Biochemist: The target is a thioredoxin family protein from Actinoalloteichus: MTGLPERVRELAARLLAEPEEDGRPATVALVQLSSTFCAPCRHTRVVLARLARSTPGLRHTELDLGSAPEVGERLRVSRTPTTLVLRADGTEAFRFAGVPKGEALAEALAPLLAPPPPAAGPT

The starting design is an 86-residue minibinder: NPPFPEFSEEAEDVILLMIDKFYGDVEKYNKFLKKALKEFLLSRGVDEKIVDEYVNDEEKWERVIDILLAEDPEFVKFLRKAVKAQ

Predicted structure:
Amino acid sequence: MTGLPERVRELAARLLAEPEEDGRPATVALVQLSSTFCAPCRHTRVVLARLARSTPGLRHTELDLGSAPEVGERLRVSRTPTTLVLRADGTEAFRFAGVPKGEALAEALAPLLAPPPPAAGPT
Amino acid sequence: NPPFPEFSEEAEDVILLMIDKFYGDVEKYNKFLKKALKEFLLSRGVDEKIVDEYVNDEEKWERVIDILLAEDPEFVKFLRKAVKAQ
Repeated sequence: MTGLPERVRELAARLLAEPEEDGRPATVALVQLSSTFCAPCRHTRVVLARLARSTPGLRHTELDLGSAPEVGERLRVSRTPTTLVLRADGTEAFRFAGVPKGEALAEALAPLLAPPPPAAGPT
Repeated sequence: NPPFPEFSEEAEDVILLMIDKFYGDVEKYNKFLKKALKEFLLSRGVDEKIVDEYVNDEEKWERVIDILLAEDPEFVKFLRKAVKAQ
């Protein structure tokens, strides 16, 4: 498997399609994989929605694995929530499970939201 | 399929406060929420047998919490006060 499920890539593309109010492109998609009856999913939703609203270029959406079980199987997601951090080109930068600490997540996202450097960026 | 609930900023604030207060202790978090739900519903005049049925049903209590957080500003105010008293 060399890429993300098509449904995930299409969801991220739609999420990032509209530019920010100042015309800058949205560049990072948080695709939260969730299930019903999942208190940590509620908590993660709030943390990520707040972060996205306060962070230019960052967007958040949620995919119910109950309605898309093939996504969970292909990504080998064994627990929810699991959040995919996707670049604008549809590639996965990283993923995390569970409820993130908002400040630590913001630090991890910062290199992805910065304009690309001409040299040595984060790996 | 079914949408996840949209919360007001006030409800989000309370949810974040609970995360900060109970982070890492799911059992204390659930026990607190079930107690708060029971107290709130009883204060609204819901029959205790019905309240206990909802609170003890693992699929119902969480759904009811989500509905109240999304739709009932008085529950949000109640829960905020209860979290701060912890």

How does it sit?

Structural biologist: Everything here, structures and effects alike, is predicted and not measured. The binder's first helix lies along an arginine-rich target helix, with I15, L16 and I19 covering target H43, V46 and V47, while E12 pairs with target R50 and R53. From the binder's fourth helix, E62 and D66 form salt bridges to target R42. Binder loop residues F4 and Y23 reach the edges of the site.

Biochemist: What does L33->V do in the binder's second helix?

Structural biologist: Predicted affinity rises. L33 only grazes target R42, and valine makes no lasting contact, while binder R63 gains one with target F37. The benefit may be indirect, through how the helices settle. This becomes the working design.

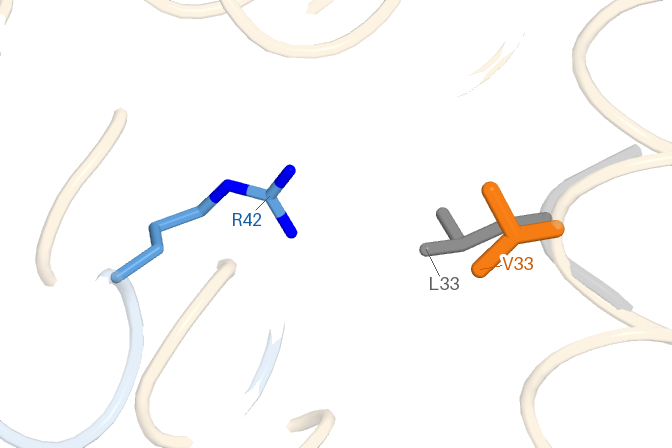
L33->V near target R42, with the old side chain gray, the new one orange and target residues blue. Each close-up shows one of several predicted models, with close polar atoms joined by dashes; the discussion ignores those that don't recur across predictions.

Biochemist: And I19->V with E59->Y?

Structural biologist: The pair raises predicted affinity and is carried forward. In the first helix, the smaller valine keeps target H43 but gives up V99. In the fourth, tyrosine loses the glutamate's contact with target F37, while binder E62 gains target A39. Neither mutation can take the credit alone.

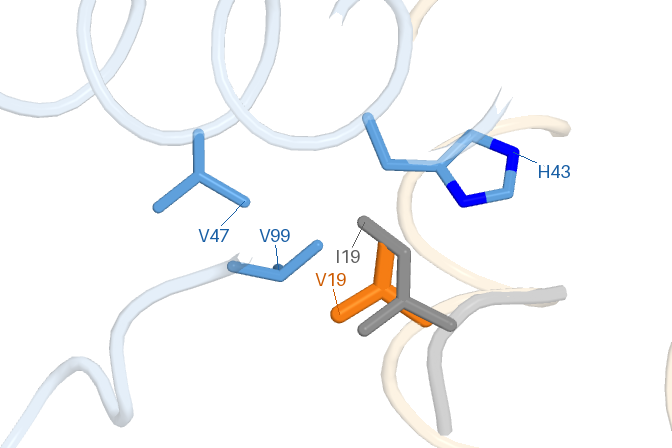
I19->V with target H43, V47 and V99.

Biochemist: What about I15->W?

Structural biologist: Predicted affinity falls sharply. I15 nestles against target R42, H43 and V46, whereas the tryptophan variant cannot be placed reliably. The indole is probably too large for that space.

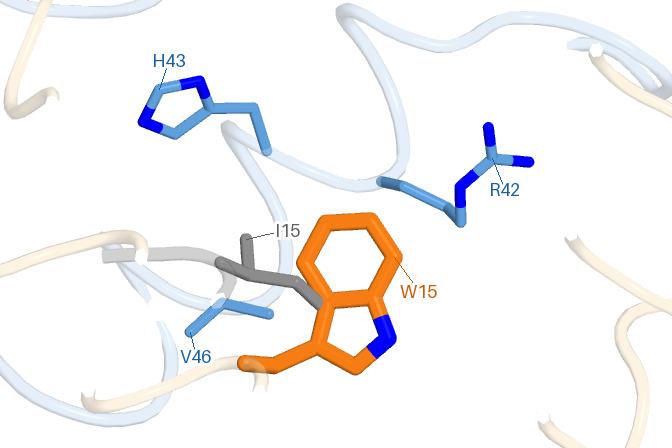
I15->W with target R42, H43 and V46.

Biochemist: How do F4->K and E12->S fare together?

Structural biologist: They lower predicted affinity. The F4 ring spreads over target S34, S35, T36, R45, E62 and D64; lysine keeps only R45, putting like charges together. Serine loses the salt bridges to target R50 and R53. Either loss could matter.

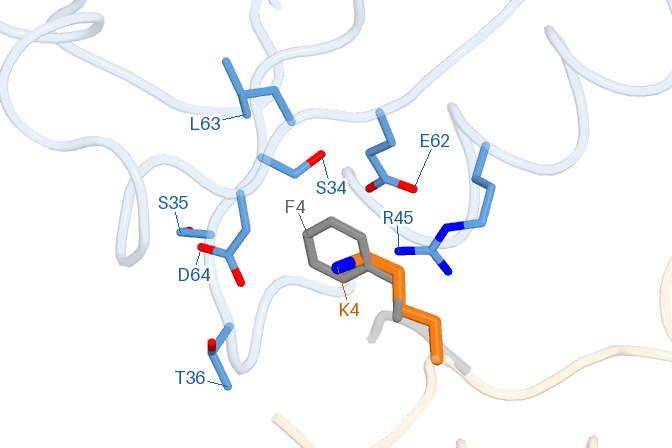
F4->K with target S34 to T36, R45 and E62 to D64.

Biochemist: Suppose the round combines V19->I and R63->E?

Structural biologist: Predicted affinity goes down. Isoleucine regains target V99, and position 63 still touches target F37. However, binder L16, E62 and L69 lose target V47, A39 and R42 respectively, so a local gain may come at the expense of the wider fit.

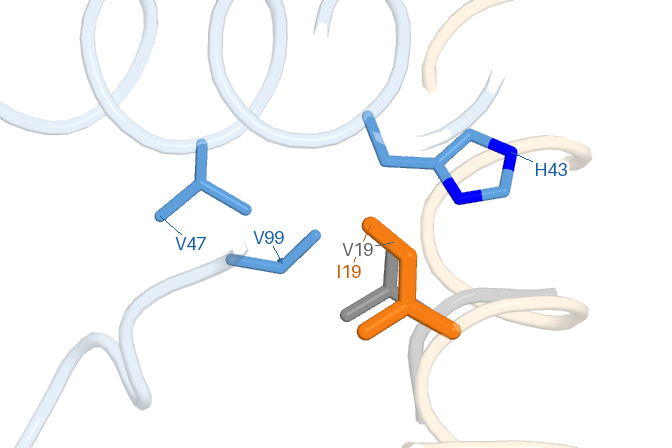
V19->I with target H43, V47 and V99.

Biochemist: What happens with P5->K in the N-terminal loop?

Structural biologist: There is a fall in predicted affinity. Proline only brushes target R45, and lysine finds no stable partner. Binder Y29 gains a hydrogen bond to target H43, but F4 slips off target S34 and T36, and binder E62 off target A39. Proline's rigidity may help position F4.

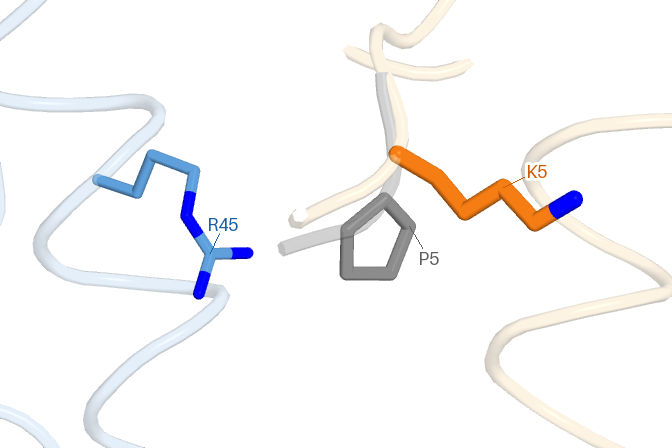
P5->K beside target R45.

Biochemist: And Y23->E with I65->M?

Structural biologist: Predicted affinity drops a long way. The loop tyrosine rests against target K101, a contact glutamate fails to keep despite its complementary charge. Position 65 stays at the fringe of target R42. Binder I15 and Y29 also lose their packing against target H43, and L16 loses target V47.

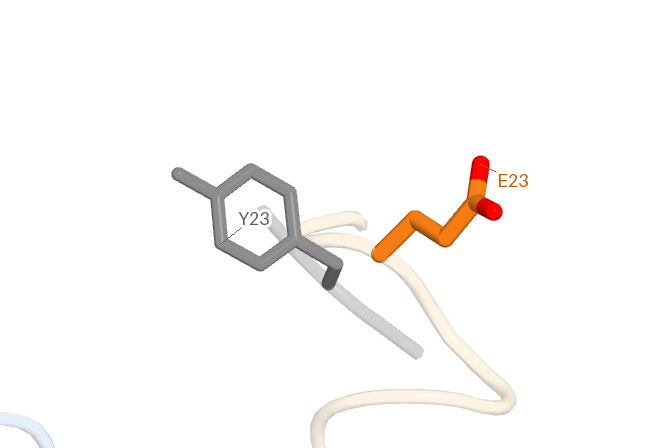
Y23->E, with the old binder overlaid on the new pose and no target residue near enough to draw.

Biochemist: What comes of E12->L and D13->M?

Structural biologist: A large fall in predicted affinity, and the binder's placement becomes uncertain. Both acids pair with target R50, and E12 also with R53. Hydrophobic replacements presumably leave those arginines without countercharges.

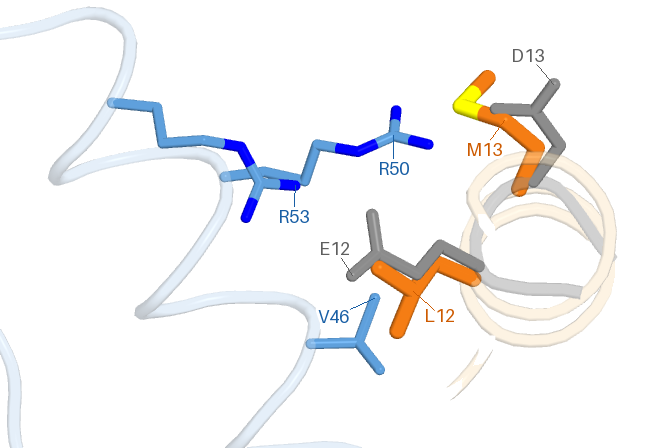
E12->L and D13->M, overlaid on the earlier design's pose, with target V46, R50 and R53.

Biochemist: How about E12->R with L69->I?

Structural biologist: Predicted affinity falls steeply, with no dependable binding arrangement. Arginine would face target R50 and R53, turning attraction into repulsion. That is a plausible cause, though isoleucine may also disturb the contact L69 makes from the fourth helix to target R42.

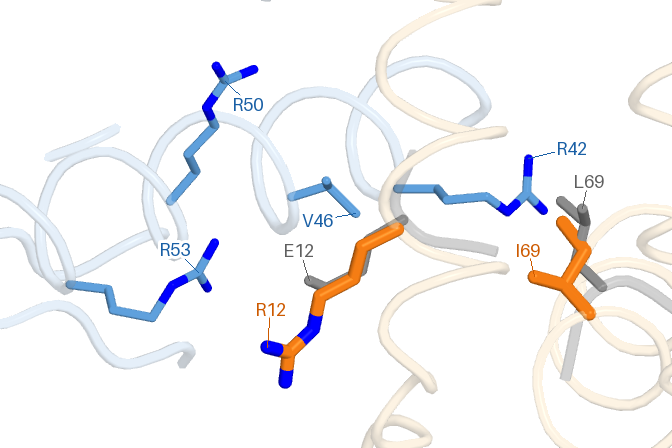
E12->R and L69->I with target R42, V46, R50 and R53.

Biochemist: What do P5->D and I65->F give?

Structural biologist: Much lower predicted affinity. The original residues only skim target R45 and R42 respectively, yet the variant has no trustworthy placement. Such light contacts don't explain it; a looser loop or crowding by the ring might.

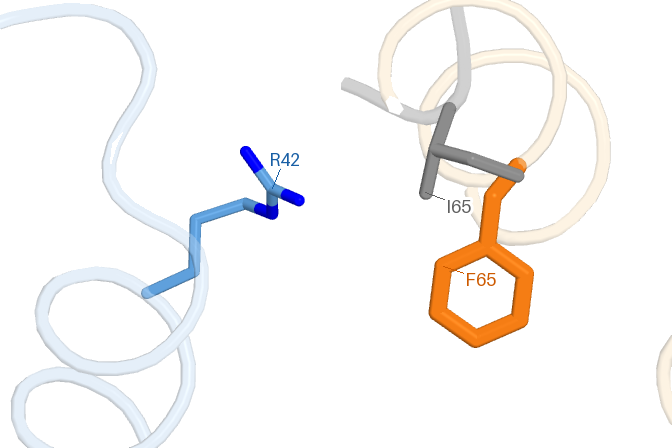
I65->F beside target R42.

Biochemist: And E62->D with L69->V?

Structural biologist: Shortening both lowers predicted affinity. Aspartate keeps target A39 and the R42 salt bridge, but valine no longer reaches R42. Binder F4 loses target T36 and D64, and R63 loses target F37, although Y29 gains a hydrogen bond to target H43. Reach may matter as well as charge.

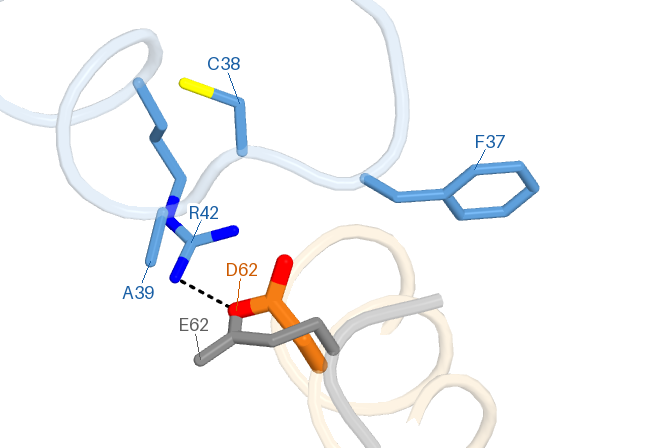
E62->D with target F37, C38, A39 and R42.

Biochemist: What does L16->K do by itself?

Structural biologist: Predicted affinity plunges. Leucine covers target V46 and V47 and lies against R50, while the lysine variant has no well-defined position. Burying a positive charge on valines, beside an arginine, is probably costly.

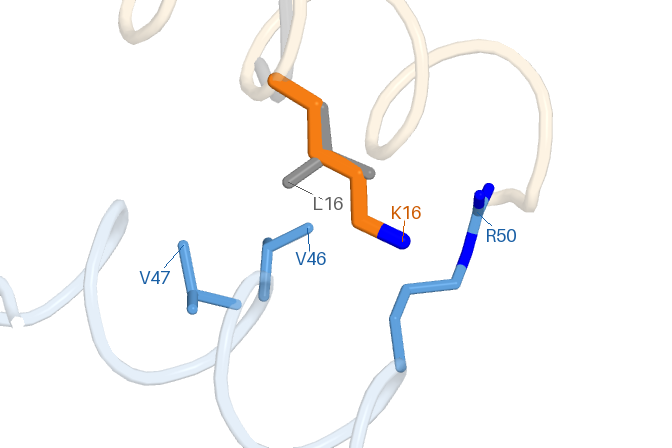
L16->K, overlaid on the earlier design's pose, with target V46, V47 and R50.

Biochemist: What about Y29->F and R63->Q?

Structural biologist: Together they cut predicted affinity heavily. From the second helix, Y29 touches target A39 and H43 and hydrogen-bonds to R42. Phenylalanine, lacking the hydroxyl, retains only H43. Glutamine preserves the contact with target F37, while binder F4 loses target T36. I suspect the hydroxyl, but this round doesn't isolate it.

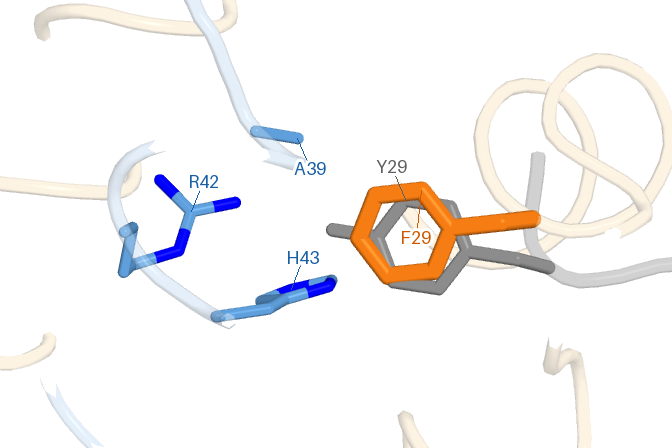
Y29->F with target A39, R42 and H43.

Biochemist: How does E9->T with D66->N turn out?

Structural biologist: Predicted affinity is far lower. E9's backbone hydrogen bond to target R50 gives way to a glancing contact, and asparagine replaces the salt bridge to target R42 with a hydrogen bond. Binder F4 also loses target S34 and D64. Removing acids probably suits this positive surface poorly.

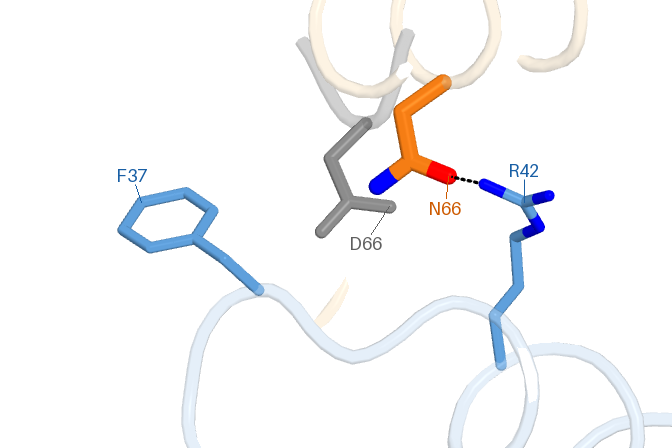
D66->N with target F37 and R42.

Biochemist: And E12->Y alone?

Structural biologist: It brings a steep fall in predicted affinity and an unresolved placement. Tyrosine cannot reproduce the salt bridges to target R50 and R53. Every variant replacing E12 fares worse, and this one isolates the position, suggesting that its negative charge matters.

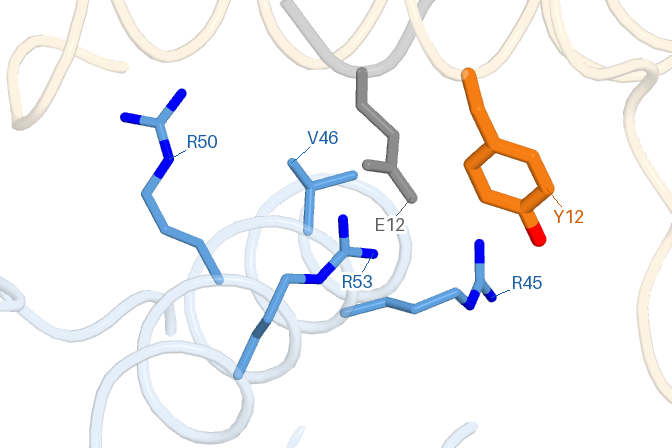
E12->Y with target R45, V46, R50 and R53.

Biochemist: What does I65->M do on its own?

Structural biologist: Predicted affinity falls, even though methionine lies more fully against target R42 than isoleucine does. The contacts don't explain that. The fall is smaller than with Y23->E included, suggesting that the tyrosine mutation adds its own cost.

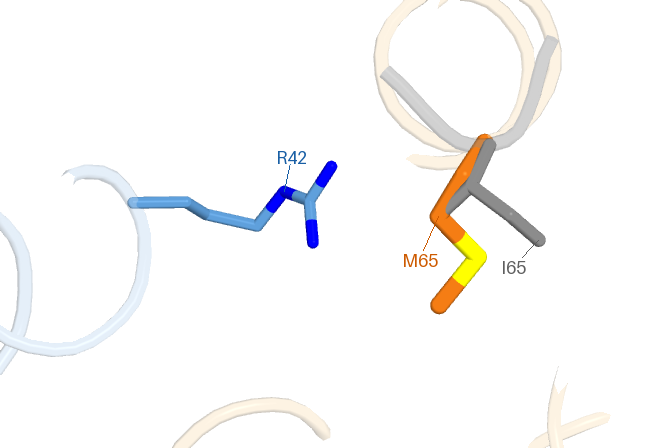
I65->M beside target R42.

Biochemist: What about W61->R in the fourth helix?

Structural biologist: Predicted affinity rises substantially, and the mutation joins the working design. Neither side chain holds a contact with the target. However, binder E62 gains a backbone hydrogen bond with target R42, and I65 now rests against that arginine. The helix may seat better, an indirect effect.

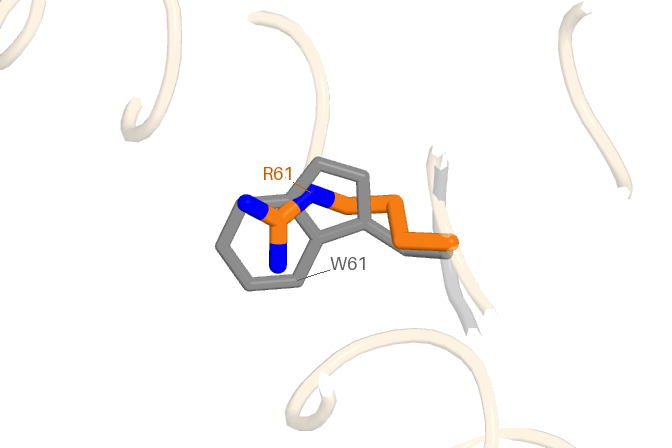
W61->R, with no target residue near enough to draw.

Biochemist: And Y29->F with L69->K?

Structural biologist: Predicted affinity falls greatly, leaving no reliable placement. Both mutations affect the surroundings of target R42: phenylalanine cannot supply Y29's hydrogen bond, and lysine puts a like charge where leucine sits. Their shares cannot be separated.

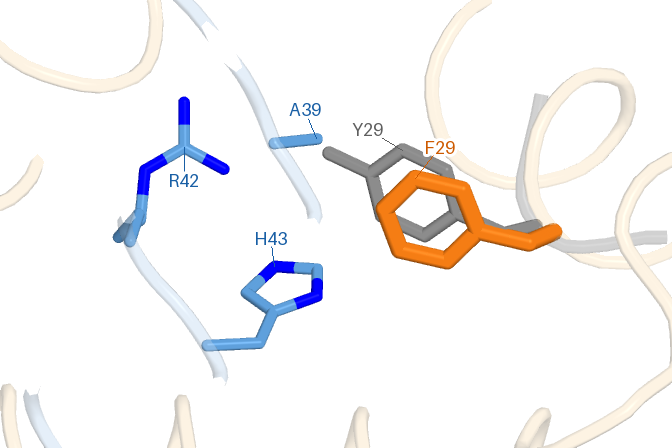
Y29->F, overlaid on the earlier design's pose, with target A39, R42 and H43.

Biochemist: Which design comes out best overall?

Structural biologist: The one carrying I19->V, L33->V, E59->Y and W61->R, with much higher predicted affinity than the start and a confidently modelled interface. In this model, V19 touches target H43, V47 and V99, and Y59 reaches target F37.

Its sequence is: NPPFPEFSEEAEDVILLMVDKFYGDVEKYNKFVKKALKEFLLSRGVDEKIVDEYVNDEYKRERVIDILLAEDPEFVKFLRKAVKAQ

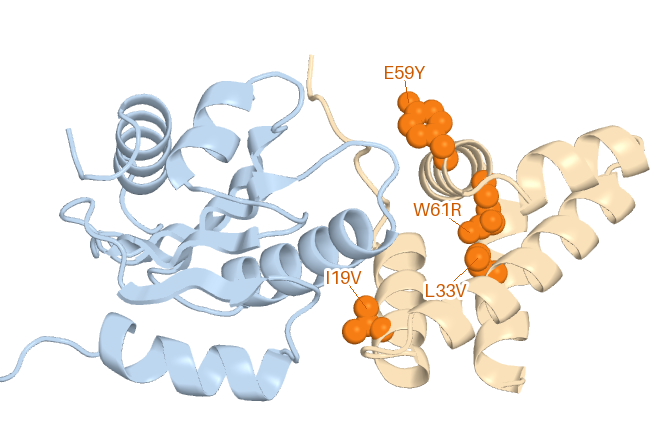
The whole final complex, with the target pale blue, the binder pale orange and side chains that differ from the start as orange spheres.

Biochemist: So what does this target want from a binder?

Structural biologist: The predictions favor acids facing its arginines, with well-fitted hydrophobic residues between them. Binder E12 and D13 meet the target's R50 and R53 patch, while E62 and D66 pair with target R42, supported by Y29's hydrogen bond and L69. Binder I15, L16 and V19 supply aliphatic cover for target H43, V46 and V47. At the edges, the favored design keeps aromatic F4 and Y23, with P5 in the loop. Single mutations support E12, I15, L16, P5 and I65 most directly; the other interface preferences rest on paired mutations or contacts alone.

The predictions argue against removing the acids, placing positive charges directly beside the target's arginines, or putting a bulky ring at position 15. They also favor V33 and R61, which lie off the contact surface and may help the interface residues settle into place.